Redesigning a nanobody against a metallo-beta-lactamase domain protein

The target is a metallo-beta-lactamase domain-containing protein from unclassified Chloroflexota.

Target sequence: MGFYGWADWPHFFPVAFNRLPAGDMVSVINNKEFEIHASQVNHLIPCIGLRLECKTSGKVLAYSCDTEPCAQVIRLAKKADVLIHEANGHIHGHSSALQAGDIANQAEAKTLYLIHYPTGENPTDNLVKDAGLRFSGEVHLAEDFLALEL

Starting nanobody, numbered sequentially rather than by an antibody scheme: QVQLVETGGGLVQAGGSLRLSCVASGGTNKINTMGWFRQAPGKERDFVAGIDLDDGRLYYQDSVKGRFTISRDNAKNTVYLQMNSLKPEDTAVYYCKALVSVGGSKTDPENVWGRGTLVTVSS

In silico complex, binder last:
């Protein structure tokens, strides 16, 4: 069983697993500085989403991985300060920007960063606009070397 | 700076109708989308309806489809929300939102909000 999606993750996600956690909202790290939960998400191969809770600041980061729109991401991202969500398109195993915005809105996330979006498309690509139609928070495109402070 | 002003809120009985207006001013050629969100007591702002001002596509939250209609009048820089068959659960402060291009960047636009207008639906 292979890990997919890891090569596309931003460098701010340093955790590697020897095997995928089974289930939903599984606590995988819990110490005095932070807690990380993991959930399996809906992709063509096994993929996990993550919720990082920083105990000192109270800030929450959620990460979707590659996935179709799914309730597991809504639970991972519930009231998160930042949701990082893929926006590869409305195709099997993936999500569009519009769907990512809907997920962020249902989760009540504060800020949405879109990742894994198509970069070779012509100027008619409206990712931030599409996600922002259904999401009340700020939407940004994540770029290489994105850094977030929690 | 883009500014948004909502009008049309009020008290209405269940089954009634209201029409909300959102008038935009200041740099309106930079507005990419306009839409309506609502905030019920104790909840976060939730999407209601939106319009893409470039291509005219309309979007609705499932719970309001068939009851609410978003439309625009470009000459007046105004977006409307016609709300029919109102239910008590539609009671909320309704906010107009615009997504506005900043500094020529289309990848990092800014949210602009109105002050909100209260809609109360009594049973």
């Amino acid at each position: 069983m292979g890990f997919y999606g890891w090569a596309d993750w931003p460098h701010f996600f340093p955790v590697a697993f020897n095997r995928l956690p089974a289930g939903d909202m599984v606590s995988v790290i819990n110490n005095k500085e932070f807690e990380i939960h993991a959930s399996q998400v809906n992709h063509l191969i096994p993929c996990i989403g993550l919720r990082l809770e920083c105990k000192t600041s109270g800030k929450v980061l959620a990460y979707s991985c590659d996935t179709e729109p799914c309730a597991q991401v809504i639970r991972l991202a519930k009231k998160a300060d930042v949701l990082i969500h893929e926006a590869n398109g409305h195709i099997h195993g993936h999500s569009s920007a519009l769907q990512a915005g809907d997920i962020a809105n249902q989760a009540e996330a504060k800020t949405l960063y879109l990742i894994h979006y198509p970069t070779g498309e012509n100027p008619t690509d409206n990712l931030v606009k599409d996600a922002g139609l259904r999401f009340s928070g700020e939407v940004h495109l994540a770029e290489d070397f994105l850094a977030l402070e929690l | 700076q883009v500014q948004l002003v909502e009008t049309g809120g009020g008290l209405v009985q269940a089954g009634g109708s209201l029409r909300l207006s959102c008038v935009a001013s200041g740099g309106t050629n930079k507005i990419n989308t306009m839409g309506w969100f609502r905030q019920a007591p104790g909840k976060e702002r939730d999407f209601v309806a939106g319009i893409d001002l470039d291509d005219g596509r309309l979007y609705y939250q499932d719970s309001v489809k068939g009851r609410f209609t978003i439309s625009r009048d470009n000459a007046k820089n105004t977006v409307y929300l016609q709300m029919n068959s109102l239910k008590p659960e539609d009671t909320a402060v309704y906010y107009c939102k615009a997504l506005v291009s900043v500094g020529g960047s289309k990848t990092d636009p800014e949210n602009v909000w109105g002050r909100g207008t209260l809609v109360t639906v009594s049973s």

Nothing here has been measured; every structure and outcome is a computed prediction.

The first variant changes the binder's aspartate 52 to glutamate and tyrosine 59 to proline in CDR2, and leucine 99 to glutamate in CDR3. With these introduced, predicted binding is severely impaired. Originally, Asp52 forms a salt bridge with target Lys129, Leu99 rests against that lysine, and Tyr59 lies on target Leu98 and Leu133. The variant cannot be placed reliably on the target, so the cause is unclear. The starting sequence remains the working design.

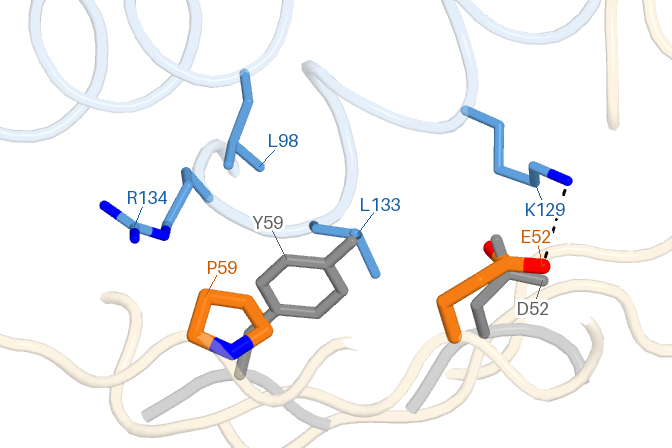
Aspartate 52 to glutamate and tyrosine 59 to proline, with old side chains in gray, new ones in orange, and target Leu98, Lys129, Leu133 and Arg134 in blue. These views use one predicted model apiece and draw its polar contacts as dashes; the text follows the consensus of the predictions, so the two can differ.

Next, aspartate 52 goes to asparagine and, in CDR3, aspartate 108 to glutamate. Computed affinity falls sharply relative to the working design. The original aspartates pair with target Lys129 and hydrogen-bond to target His140, respectively. Both substitutions are chemically modest, yet no dependable complex emerges to explain the drop, and neither is kept.

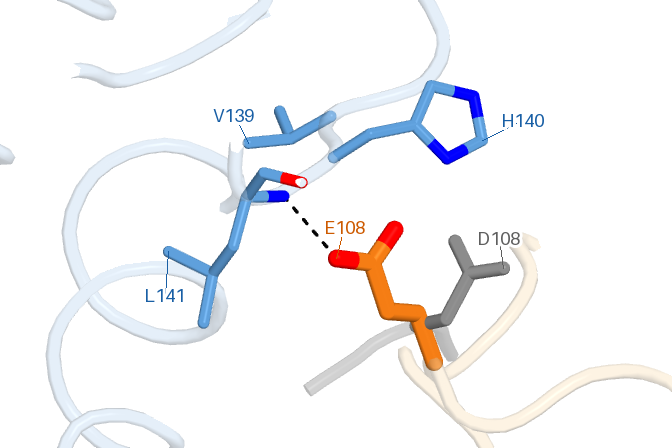
Aspartate 108 to glutamate, near target Val139, His140 and Leu141.

Another variant changes only threonine 33 to serine, in CDR1. It is predicted to be about as strong a binder as the working design. Thr33 touches target Lys129 and Leu133, while serine, a methyl group smaller, keeps just the leucine contact. The methyl apparently adds little, and the working design stays as it is.

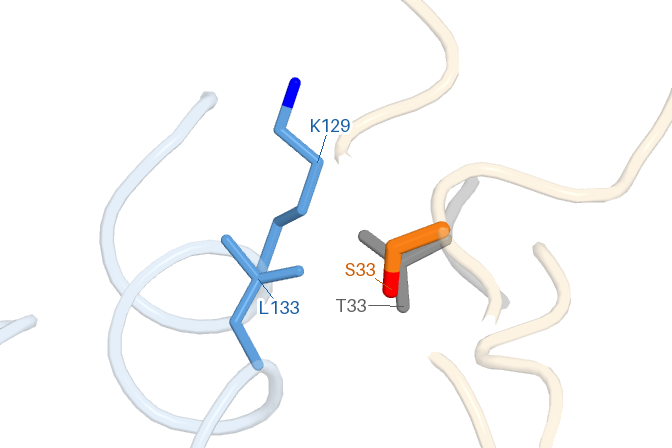
Threonine 33 to serine, beside target Lys129 and Leu133.

Threonine 33 to serine now comes with tyrosine 59 to glutamate and aspartate 108 to arginine. This binder is a stronger predicted hit than the working design. Glu59 gives up the tyrosine's contact with target Leu133, but still meets target Leu98 and adds a salt bridge to target Arg134, which also gains a hydrogen bond with the backbone of binder Tyr60. Ser33 only grazes the target, and Arg108 loses the aspartate's hydrogen bond to target His140. The pairing with Arg134 is a plausible source of the gain, though it is not tested alone. All three substitutions enter the working design.

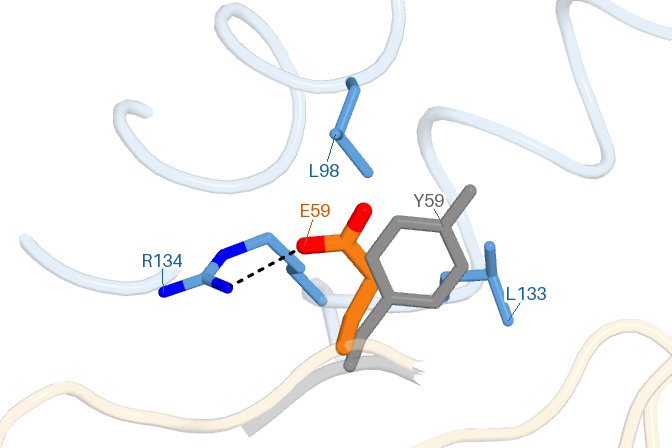
Tyrosine 59 to glutamate, with target Leu98, Leu133 and Arg134.

In CDR2, changing aspartate 52 to tryptophan and arginine 57 to valine gives a variant expected to bind far more weakly. Asp52 and Arg57 form salt bridges with target Lys129 and Asp130, respectively. Trp52 instead spreads over those residues and target Leu98 and Leu133, while Val57 finds no lasting partner. Extra packing seems a poor trade here, perhaps because the ring covers charged groups without pairing them. The variant is set aside.

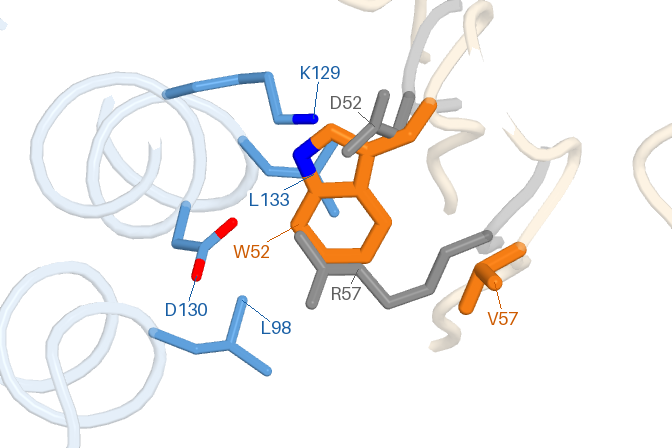
Aspartate 52 to tryptophan and arginine 57 to valine, with target Leu98, Lys129, Asp130 and Leu133.

If lysine 97 in CDR3 is changed to serine, the prediction is a large loss of binding. Lys97 hydrogen-bonds to the backbone of target Gly132 and Phe135, where a helix gives way to a loop. With serine, no convincing bound arrangement is found. Helix ends expose carbonyl oxygens that suit a positive amine, and serine probably lacks the reach and charge to stand in. Lys97 stays.

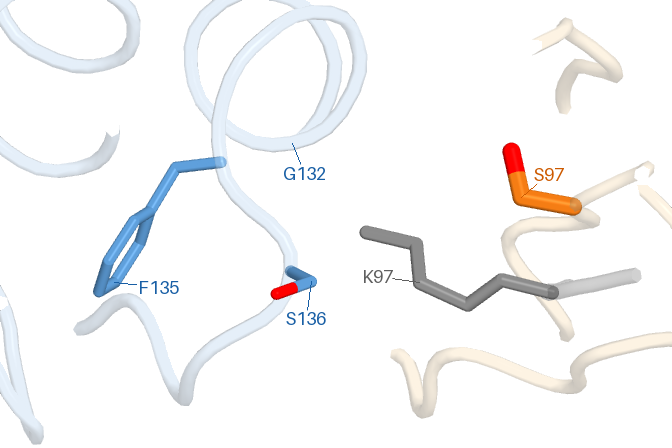
Lysine 97 to serine, near target Gly132, Phe135 and Ser136.

Following isoleucine 51 to valine in CDR2 and asparagine 111 to histidine in CDR3, modelled affinity decreases. Either residue at 51 merely brushes target Leu133. Asn111, however, hydrogen-bonds to the backbone of target Ser136 and Gly137, whereas His111 leans on target Glu138. Losing the amide's hold on that loop is the likelier cost, and neither substitution is adopted.

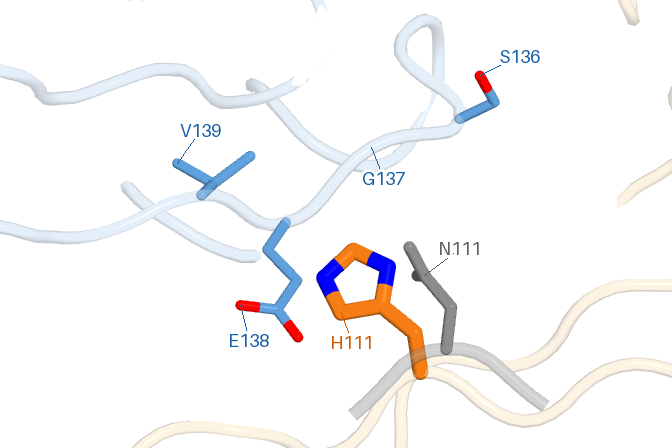
Asparagine 111 to histidine, alongside target Ser136, Gly137, Glu138 and Val139.

A variant with serine 33 to asparagine and leucine 99 to phenylalanine is built from the working design. Its predicted binding is neither clearly stronger nor weaker. Asn33 reaches further than serine, bonding to the backbone of target Lys129 and touching target Leu133. Phe99 sits on target Val128 and Lys129, as leucine does. Meanwhile, binder Phe47, Asp52 and Pro109 lose some packing, so gains and losses may cancel. The working design is unchanged.

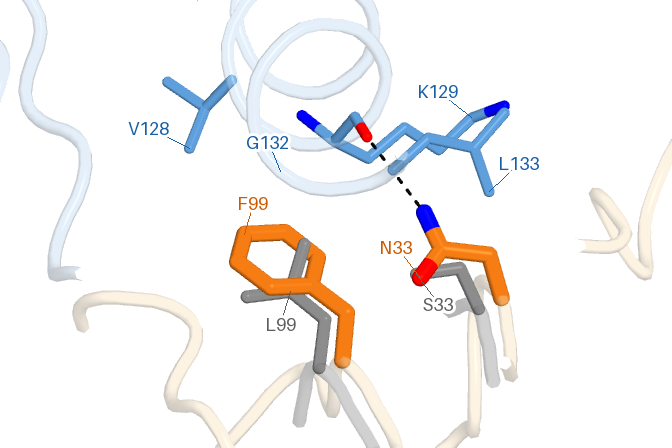
Leucine 99 to phenylalanine and serine 33 to asparagine, with target Val128, Lys129, Gly132 and Leu133.

The binder with serine 33 to alanine and aspartate 52 to glutamate is a weaker predicted hit. Position 33 makes only glancing contact either way, and Glu52 keeps the salt bridge to target Lys129 without aspartate's closeness to the like-charged target Asp130. The contacts do not explain the decline, and both substitutions are dropped.

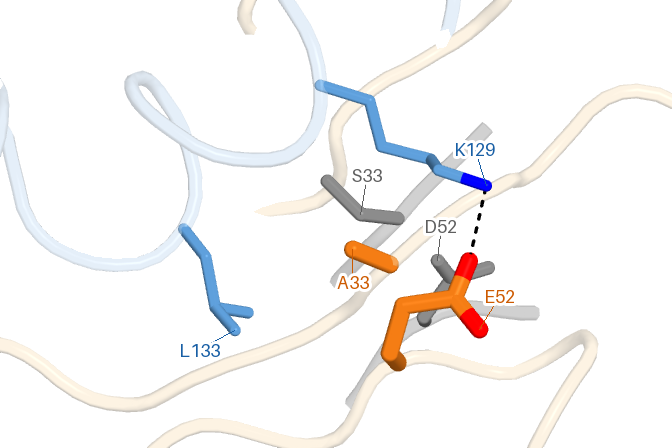
Aspartate 52 to glutamate and serine 33 to alanine, beside target Lys129 and Leu133.

As a variant of the working design, leucine 99 to glutamine is predicted to bind more strongly. Leu99 offers only nonpolar contact with target Val128 and Lys129. Gln99 still lies along Lys129, also meets target Gly132, and hydrogen-bonds to the backbone of Val128. The benefit probably comes from a side chain that can both pack and engage the helix backbone with its polar tip. Gln99 is carried forward.

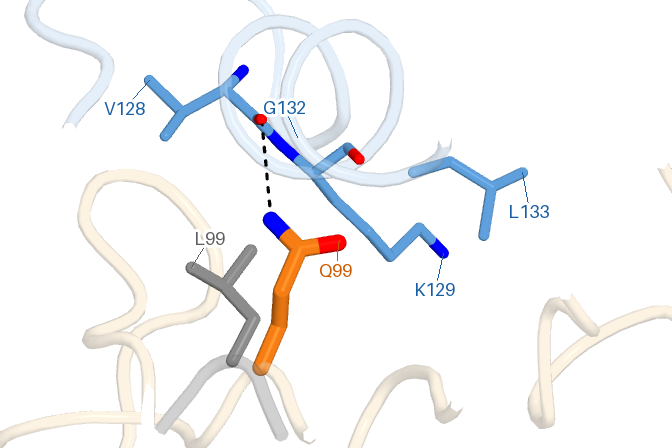
Leucine 99 to glutamine, with target Val128, Lys129, Gly132 and Leu133.

When glycine 50 to aspartate and aspartate 52 to glutamine are introduced in CDR2, computed binding suffers badly. Gly50 sits at the edge of target Leu133, and Asp52 pairs with target Lys129. The variant has no trustworthy placement on the target. A carboxylate beside a leucine could be unfavorable, but the two effects cannot be separated. Neither change is retained.

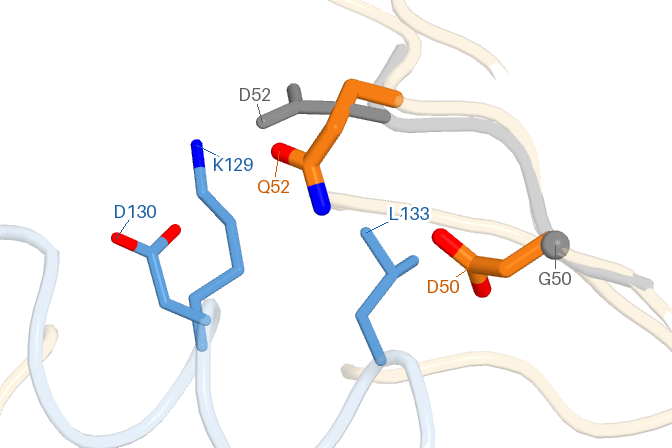
Aspartate 52 to glutamine and glycine 50 to aspartate, overlaid on the earlier design's pose near target Lys129, Asp130 and Leu133.

After asparagine 32 to arginine in CDR1 and glycine 50 to alanine, predicted affinity rises. Arg32 keeps the asparagine's contact with target Lys129 and adds a hydrogen bond to target Asn126, although it brings a positive charge near the lysine. Alanine's methyl settles against target Leu133, which glycine hardly reaches, and binder Asp52 now touches that leucine too. Either substitution could be responsible, and both join the working design.

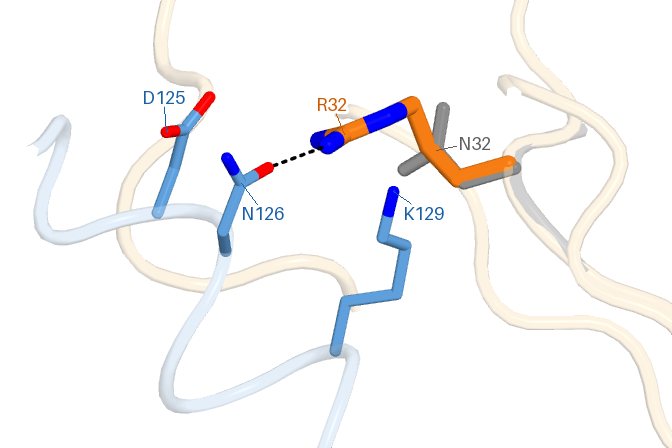
Asparagine 32 to arginine, near target Asp125, Asn126 and Lys129.

The next variant changes arginine 57 to asparagine. It is modelled as binding about equally well. Arg57 forms a salt bridge with target Asp130, while Asn57 has no persistent contact. That bridge therefore seems dispensable, as surface ion pairs often are when water competes for both partners. The working design keeps Arg57.

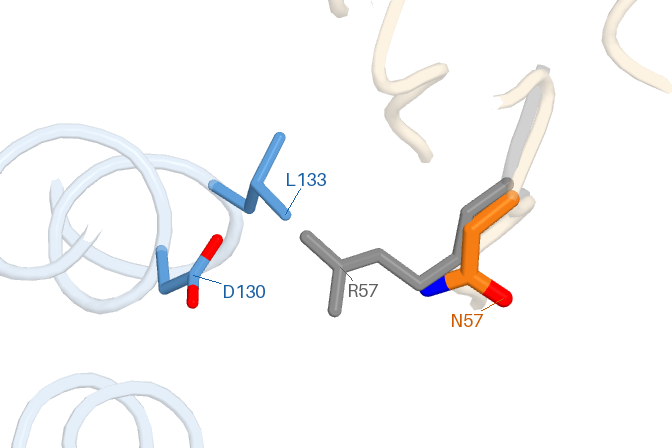
Arginine 57 to asparagine, with target Asp130 and Leu133.

With aspartate 52 changed to serine, the binder is a comparable predicted hit. Ser52 replaces the salt bridge to target Lys129 with a hydrogen bond, still touches target Leu133, and removes a negative charge near target Asp130. Binder Arg32 also gains a bond to the backbone of target Asp125. A small polar group apparently suffices at 52 in this setting, but with no clear gain, Asp52 stays.

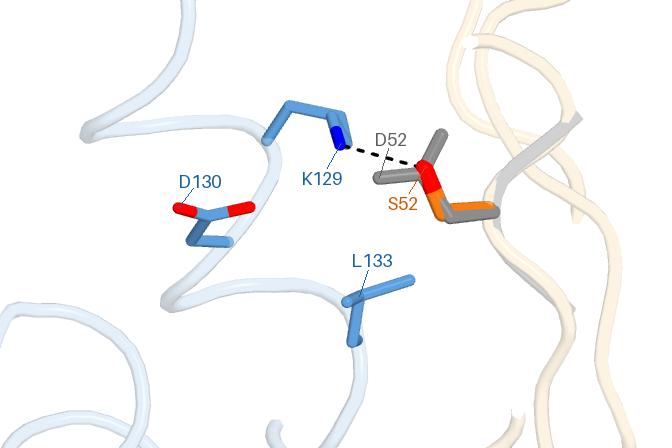
Aspartate 52 to serine, among target Lys129, Asp130 and Leu133.

Combining aspartate 52 to phenylalanine with lysine 106 to leucine in CDR3 yields a much weaker binder in the predictions. Phe52 lies across target Lys129, Asp130 and Leu133 with no salt bridge, and Leu106 loses the lysine's contact with target Asp125. Binder Lys97 and Gln99 also lose their hydrogen bonds to the backbone of target Phe135 and Val128, respectively, suggesting that the wider interface shifts. The variant is discarded.

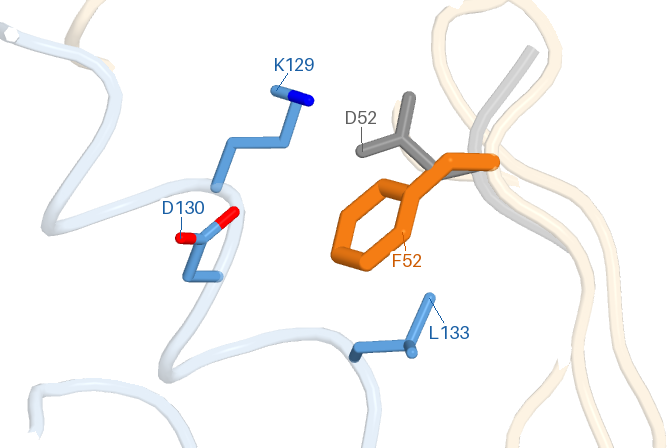
Aspartate 52 to phenylalanine, among target Lys129, Asp130 and Leu133.

If alanine 50 goes to methionine and aspartate 52 to tryptophan, binding is expected to be greatly impaired. Ala50 and Asp52 both fit against target Leu133, with Asp52 also pairing with target Lys129. Two bulky replacements may overcrowd this spot, though there is no reliable complex to confirm it. The working design stands.

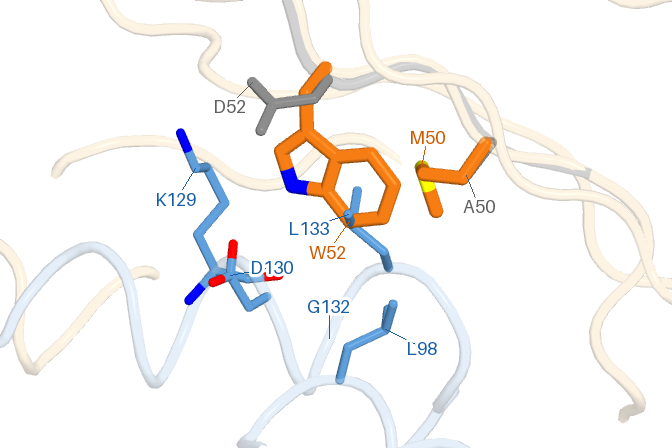
Aspartate 52 to tryptophan and alanine 50 to methionine, overlaid on the earlier design's pose with target Leu98, Lys129, Asp130, Gly132 and Leu133.

The best design overall carries asparagine 32 to arginine, threonine 33 to serine, glycine 50 to alanine, tyrosine 59 to glutamate, leucine 99 to glutamine and aspartate 108 to arginine. It is predicted to bind far better than the start. Its interface is modelled with confidence, and here binder Arg108 forms a salt bridge with target Glu143.

Final sequence: QVQLVETGGGLVQAGGSLRLSCVASGGTNKIRSMGWFRQAPGKERDFVAAIDLDDGRLEYQDSVKGRFTISRDNAKNTVYLQMNSLKPEDTAVYYCKAQVSVGGSKTRPENVWGRGTLVTVSS

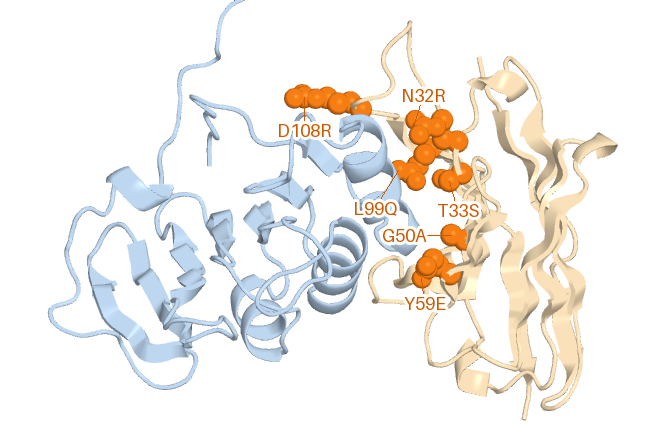
The whole final complex, with the target in pale blue, the binder in pale orange, and side chains that differ from the start as orange spheres.

The predictions favor a binder that grips the target helix around Lys129, Leu133 and Arg134 and hydrogen-bonds to the backbone as it runs into the following loop. The clearest evidence is for the long, positive Lys97 and the amide of Gln99, each tested by a single substitution. Combined substitutions also support binder Asn111 at the loop, an acid at 59 facing target Arg134, and the pair of a long hydrogen-bond donor at 32 and a small nonpolar residue at 50. The binder's framework aromatics Phe37, Phe47 and Trp113 cover the target from Leu133 to Ser136, though they are never varied. Binder positions 33 and 57 allow some latitude.

At binder position 52, the predictions favor aspartate or serine. Every variant with something larger there fares worse, as does the one with asparagine, though each also carries another substitution. They argue against aromatic rings at 52, probably against charge or bulk at 50, and against giving up hydrogen bonds to the target backbone in exchange for more packing.